# Minibinder substitutions against a Chitinophaga DUF4907 protein

The target is a DUF4907 domain-containing protein from Chitinophaga.

Target sequence: MRKLCLSAAVVLILLACRRQSILRLTTEQTQHGWAYRITKKGEPLIYQENIPAIPGFHPFRSREDAQRTGQLVLSKLENRKWPSLSIREVDSLQLTR

Starting binder: QPLSEEDRKMLEEFKGNPNIAFNVGPINGRNFLKWIAEEYPNLAKSEEFQELKKELLKIFESQ

Backbone model:
Amino acid sequence: MRKLCLSAAVVLILLACRRQSILRLTTEQTQHGWAYRITKKGEPLIYQENIPAIPGFHPFRSREDAQRTGQLVLSKLENRKWPSLSIREVDSLQLTR
Amino acid sequence: QPLSEEDRKMLEEFKGNPNIAFNVGPINGRNFLKWIAEEYPNLAKSEEFQELKKELLKIFESQ
């Protein structure tokens, strides 16, 4: 009875997974700290070594800080929003300076 | 002037942040403009954005 509903749900899940896999977030160690990288279909889109929206040299101090920041930027891209971060958004991440 | 409110807000935010690399980090400009065209097709076709796109390509290519 519910095979049609299960098949449709599987297709919708696969479509959602395909959309997420188009954008990919990774982190990597740098000379001064950590960075995040966002690619689309394997092509480079964004690479950030520093805490955004704050003037000066402020490298991410940990992989976790880079990951959380990149995840917020990725979320904006996935929701079709401009990927810039405001100072309020950066403050909300509680990053180590 | 047929831009939706969402597209107009996006255009204004884009114009208000002329050094997007400061707020996001270094950007592959060609691929970023492809992303815009895929996600915002009506904005990407608009005359307002086509003019802005020319300035952005100069900025992205100078990075």

Nothing here is measured in a lab: every structure and every effect is a model's prediction.

## A21H

A21H is predicted to be neutral, so the starting binder remains the template, the best design so far. In the binder's loop, A21 only grazes target Q48, and histidine finds no steady partner.

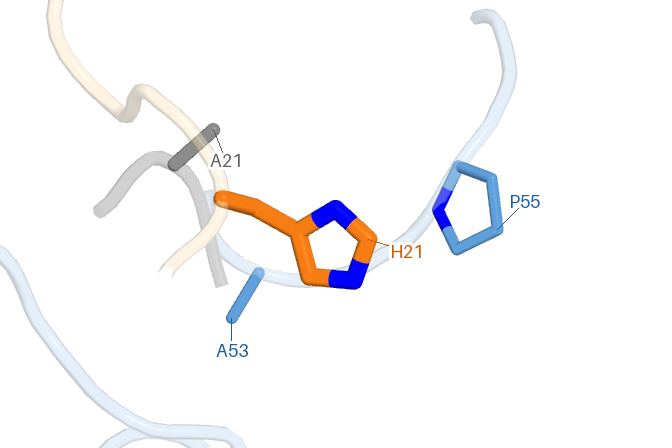
A21H near target A53 and P55, with the old binder overlaid on the new pose, the old side chain gray, the new one orange and target residues blue. Each close-up shows one of several predicted models, with close polar atoms joined by dashes; only those that persist from model to model count as bonds in the text.

## E39Q

E39Q ranks worse than the template and is dropped. E39, in helix 2, lies against target R80, and the mutant cannot be placed with confidence. A negative charge beside that arginine may matter.

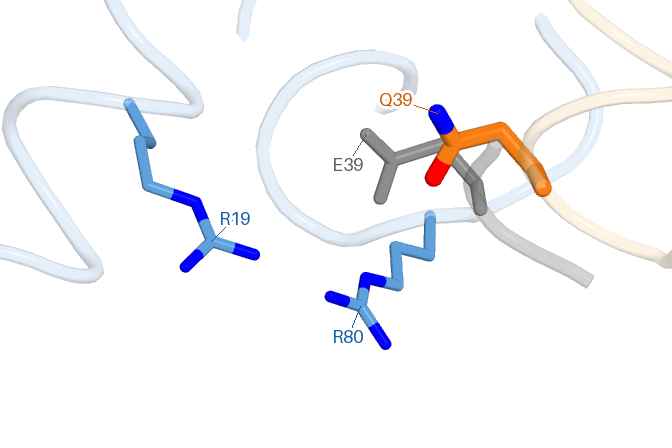
E39Q with target R19 and R80.

## N23L + E38Y

N23L + E38Y is expected to hurt and is not kept. Loop residue N23 brushes target P52, A53, S84 and L85, while E38 in helix 2 forms a salt bridge with target K40. Tyrosine cannot supply that charge, but the mutant's pose is uncertain and either substitution could be responsible.

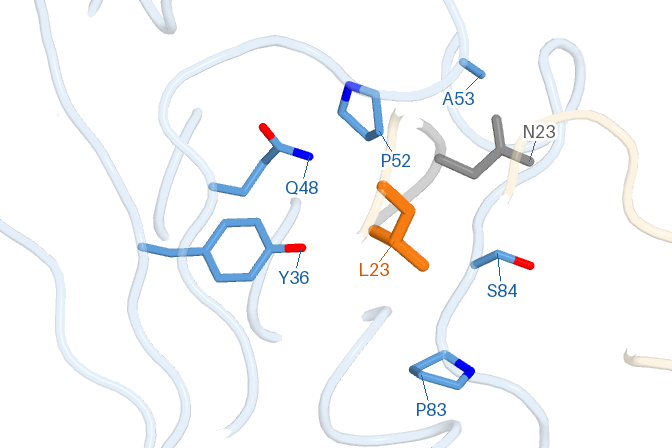
N23L among target P52, A53, P83 and S84.

## E39K

With E39K, the model finds binding less likely, and the template stands. No reliable pose emerges, but lysine plausibly repels target R80, which the original glutamate rests against.

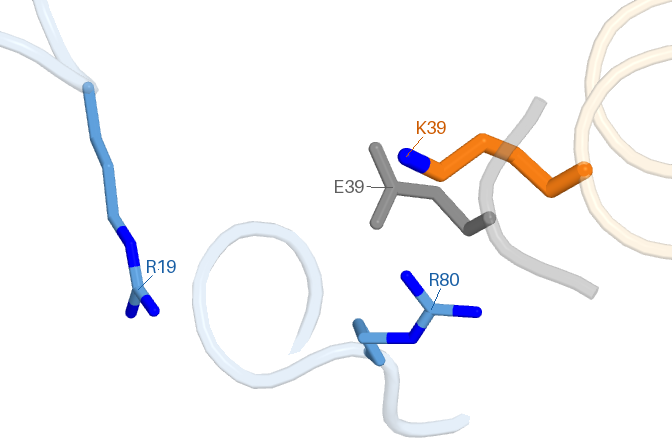
E39K with target R19 and R80.

## E13F

E13F is predicted to be deleterious and is set aside. E13, in helix 1, touches target W82. An aromatic ring might seem a natural partner for tryptophan, but the mutant has no dependable pose, so contacts cannot explain the result.

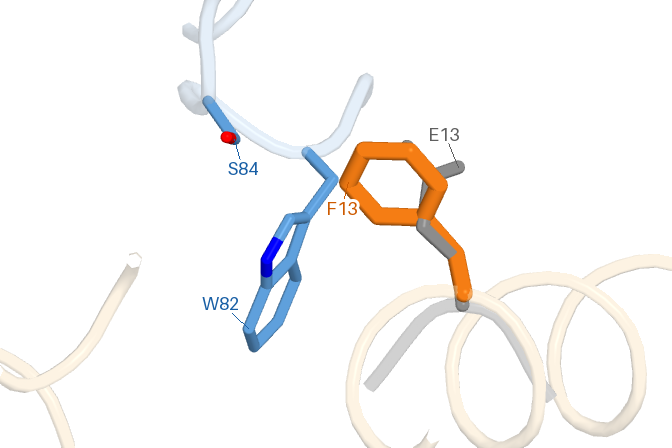
E13F beside target W82 and S84.

## N31R

N31R is expected to help and becomes the template. In helix 2, a hydrogen bond to the backbone of target P44 gives way to packing on P44 and L45, perhaps because arginine's long aliphatic stem suits these nonpolar strand residues.

The whole pose shifts. Binder E6 gains a salt bridge with target R80, binder M10 and E13 leave target W82 and gain R80 and K81 respectively, and binder V24 leaves target I46.

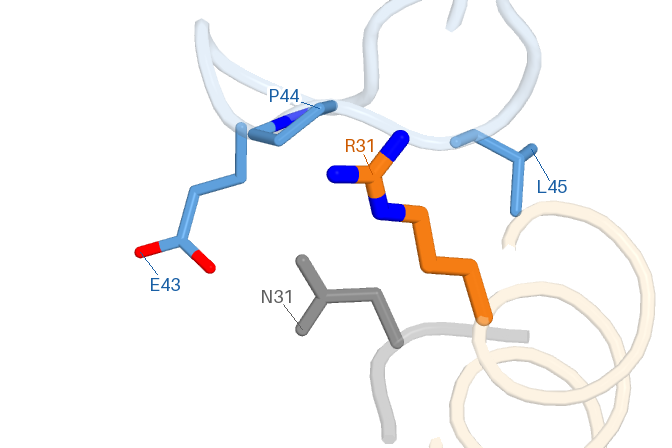
N31R with target E43, P44 and L45.

## E13W + N17L

The E13W + N17L mutant ranks far worse and is discarded. In the template, E13 rests on target K81, while loop residue N17 packs against target W82 and shares a backbone hydrogen bond with it. The model cannot settle on a pose for the mutant, leaving the cause open.

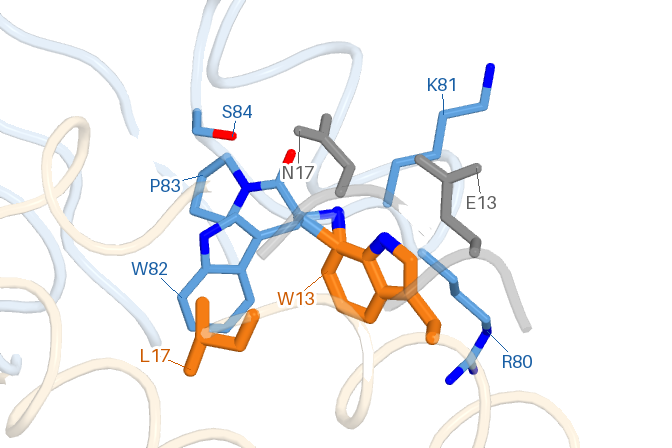
E13W + N17L around target K81, W82 and S84.

## F14Y + N28V

F14Y + N28V is predicted to be strongly deleterious, leaving the template unchanged. F14 in helix 1 contacts target K81 and W82, and N28 in helix 2 lies on target I46 and hydrogen-bonds to the Y47 backbone. Valine's side chain cannot make that bond, a possible cost, though the pose is unreliable and F14Y may contribute.

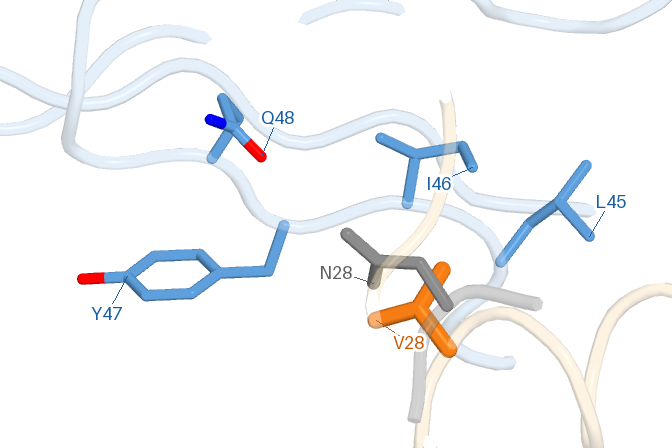
N28V, overlaid on the earlier pose, with target L45, I46, Y47 and Q48.

## F14I + N17D

F14I + N17D ranks better, and both substitutions are carried forward. I14 still packs against target W82 but gives up K81 and a backbone hydrogen bond to W82. D17 stays against target W82 and hydrogen-bonds to it and to S84.

As the pose shifts, binder M10 returns to target W82 and binder E13 bonds to that residue's backbone. Aspartate is a good acceptor for indole and hydroxyl groups, but the credit belongs to the pair.

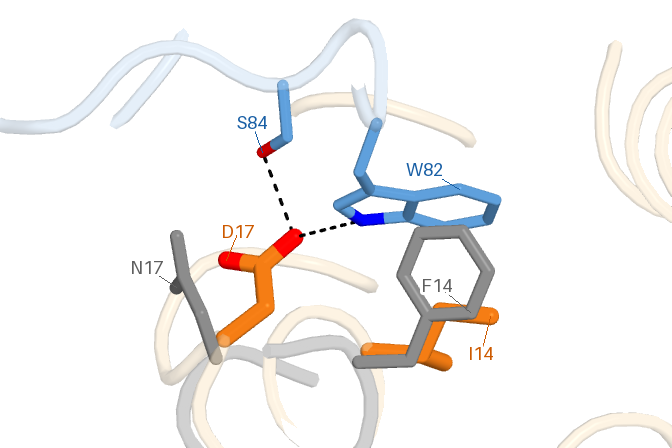
F14I + N17D at target W82 and S84, with the old binder overlaid on the new pose.

## N19M + W35E

By the model, N19M + W35E is much less likely to bind, so it is dropped. Loop residue N19 touches target A53, whereas W35 in helix 2 spans target L45, L77, R80, W82 and P83. Replacing that broad ring with a charge is the likelier problem, although it is not tried alone and the mutant's placement is uncertain.

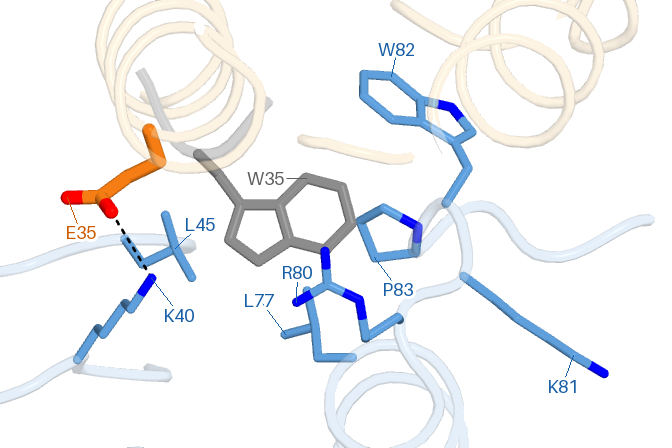
W35E among target L45, L77, R80, W82 and P83.

## F32I

F32I is predicted to be beneficial and joins the template. This helix 2 position contacts target I46, W82 and P83 both before and after, suggesting that a smaller aliphatic side chain fits the patch better. Elsewhere, binder N23 gains target P52 and binder W35 loses target P83.

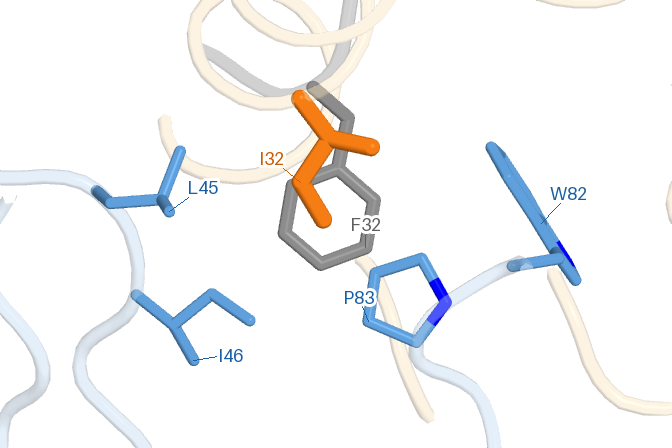
F32I with target L45, I46, W82 and P83.

## E39D

E39D is expected to hurt, so glutamate stays. Aspartate keeps the salt bridge with target K40 and the backbone hydrogen bond to R80, but loses the R80 salt bridge. Taken with E39Q and E39K, this suggests that the position needs both negative charge and reach.

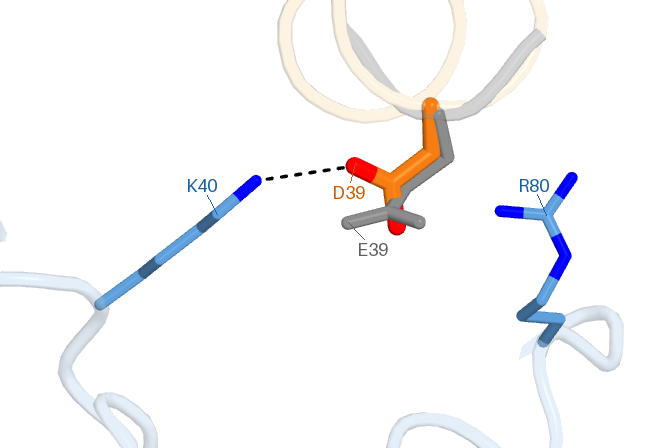
E39D with target K40 and R80.

## N28L + I32M

N28L + I32M ranks worse and is not retained. L28 still touches target I46 but has no hydrogen bond to the Y47 backbone, while M32 keeps target W82 and P83 and loses I46. Binder N23 also loses its bonds to target S84 and L85. Any of these losses could contribute.

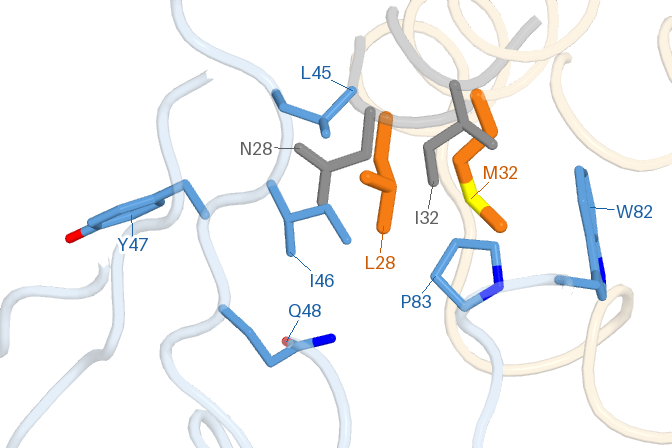
N28L + I32M with target I46, Y47, W82 and P83.

## E6M + I14L

E6M + I14L is expected to hurt badly, and the template stands. In helix 1, M6 reduces the salt bridge with target R80 to simple packing. L14 still meets target W82, but that tryptophan loses packing from binder M10 and hydrogen bonds from binder E13 and D17. New contacts from binder V24 and L33 apparently do not compensate.

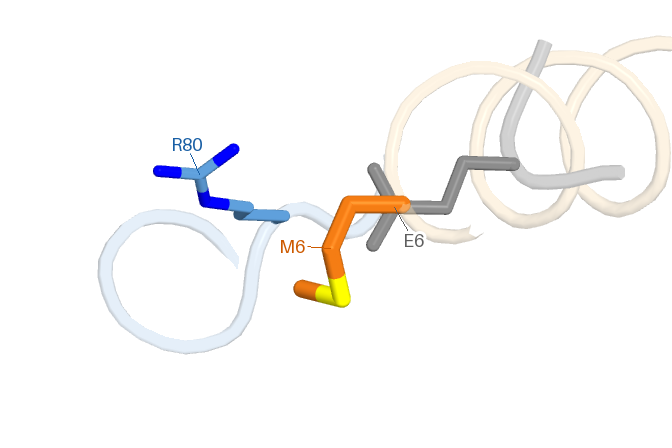
E6M beside target R80.

## I32L

I32L ranks about level with the template, which keeps isoleucine. Leucine holds target I46, W82 and P83 and adds L45, so either branched aliphatic shape seems to suit this patch.

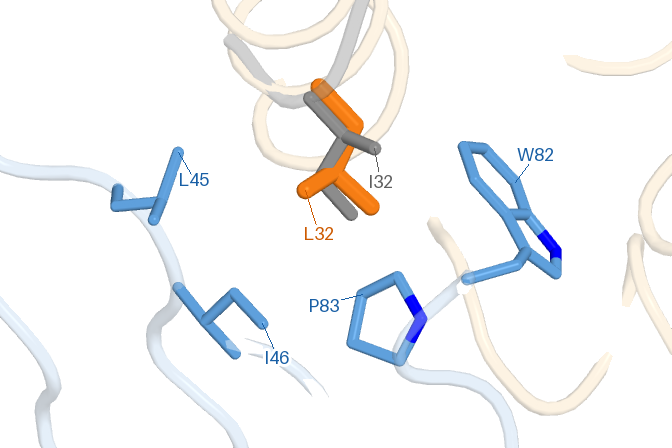
I32L with target L45, I46, W82 and P83.

## M10I + D17I

M10I + D17I ranks far worse and is discarded. M10 in helix 1 lies across target K81 and W82, whereas I10 only skims target R80. I17 stays against target W82 but loses the hydrogen bonds to it and S84. Lost reach and lost polar contacts may both count.

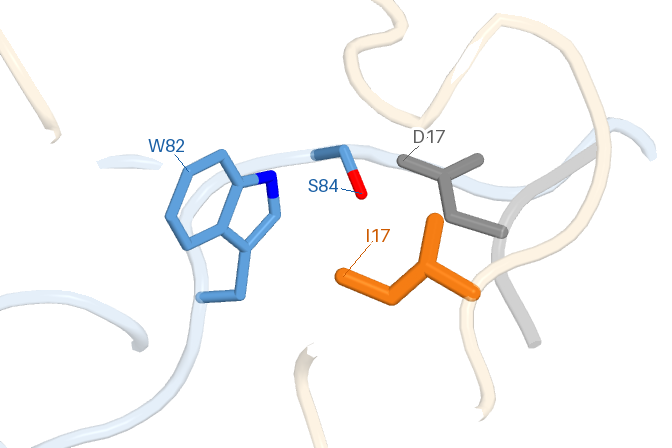
D17I beside target W82 and S84.

## E38Q

E38Q is predicted to make little difference and is not adopted. The salt bridge with target K40 becomes a hydrogen bond, so a polar partner appears sufficient here.

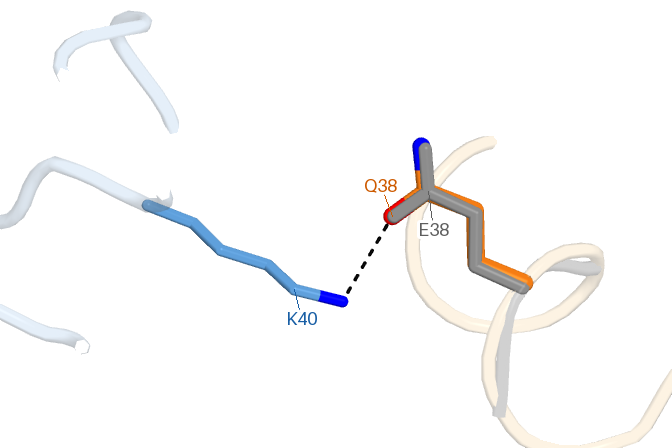
E38Q beside target K40.

## F22L + V24F

F22L + V24F is more likely to bind, by the model, and both loop substitutions are kept. L22 preserves the packing on target A53, I54 and P55 and adds a backbone-to-backbone hydrogen bond with A53. V24 has no steady contact in the template, but F24 reaches target W82, P83 and S84.

Together these gains seem to outweigh the contacts that binder N19 and N23 lose around target P52 and A53.

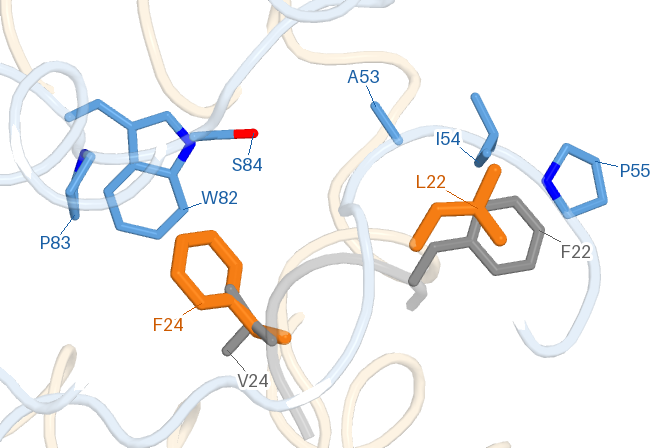
F22L + V24F with target A53, I54, P55, W82, P83 and S84.

## F14I + N17D + F22L + V24F + N31R + F32I

The best design combines these substitutions, ranks far better than the start and has a confidently predicted interface.

Final binder: QPLSEEDRKMLEEIKGDPNIALNFGPINGRRILKWIAEEYPNLAKSEEFQELKKELLKIFESQ

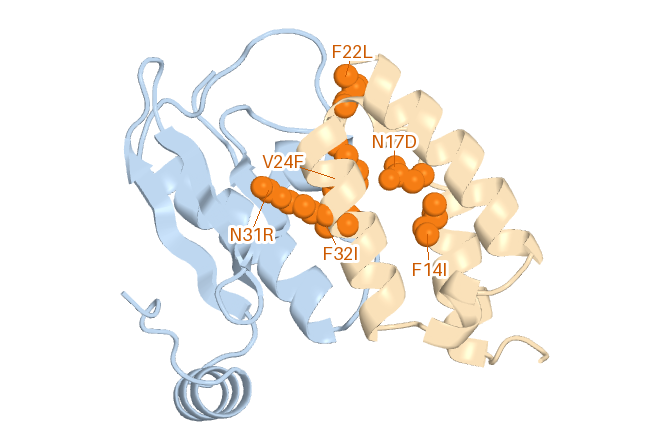
The whole final complex, with the target pale blue, the binder pale orange and side chains that differ from the start as orange spheres.

The predictions favor a binder that surrounds target W82 with nonpolar side chains, here M10, I14, I20, F24, I32 and I36, and offers it hydrogen bonds from E13 and D17. Binder L22 covers target A53 to P55. Along the target strand from P44 to Y47, the favored binder has arginine at 31, isoleucine or leucine at 32, a hydrogen-bonding N28 and a broad W35. Target R80 pairs with binder glutamates at 6 and 39, while a neutral amide suffices at 38.

The predictions disfavor shortening, neutralizing or reversing the acid at binder position 39, and placing an aromatic ring at 13. On the weaker evidence of paired substitutions, they also argue against nonpolar residues at 6, 17 and 28, and an acid at 35.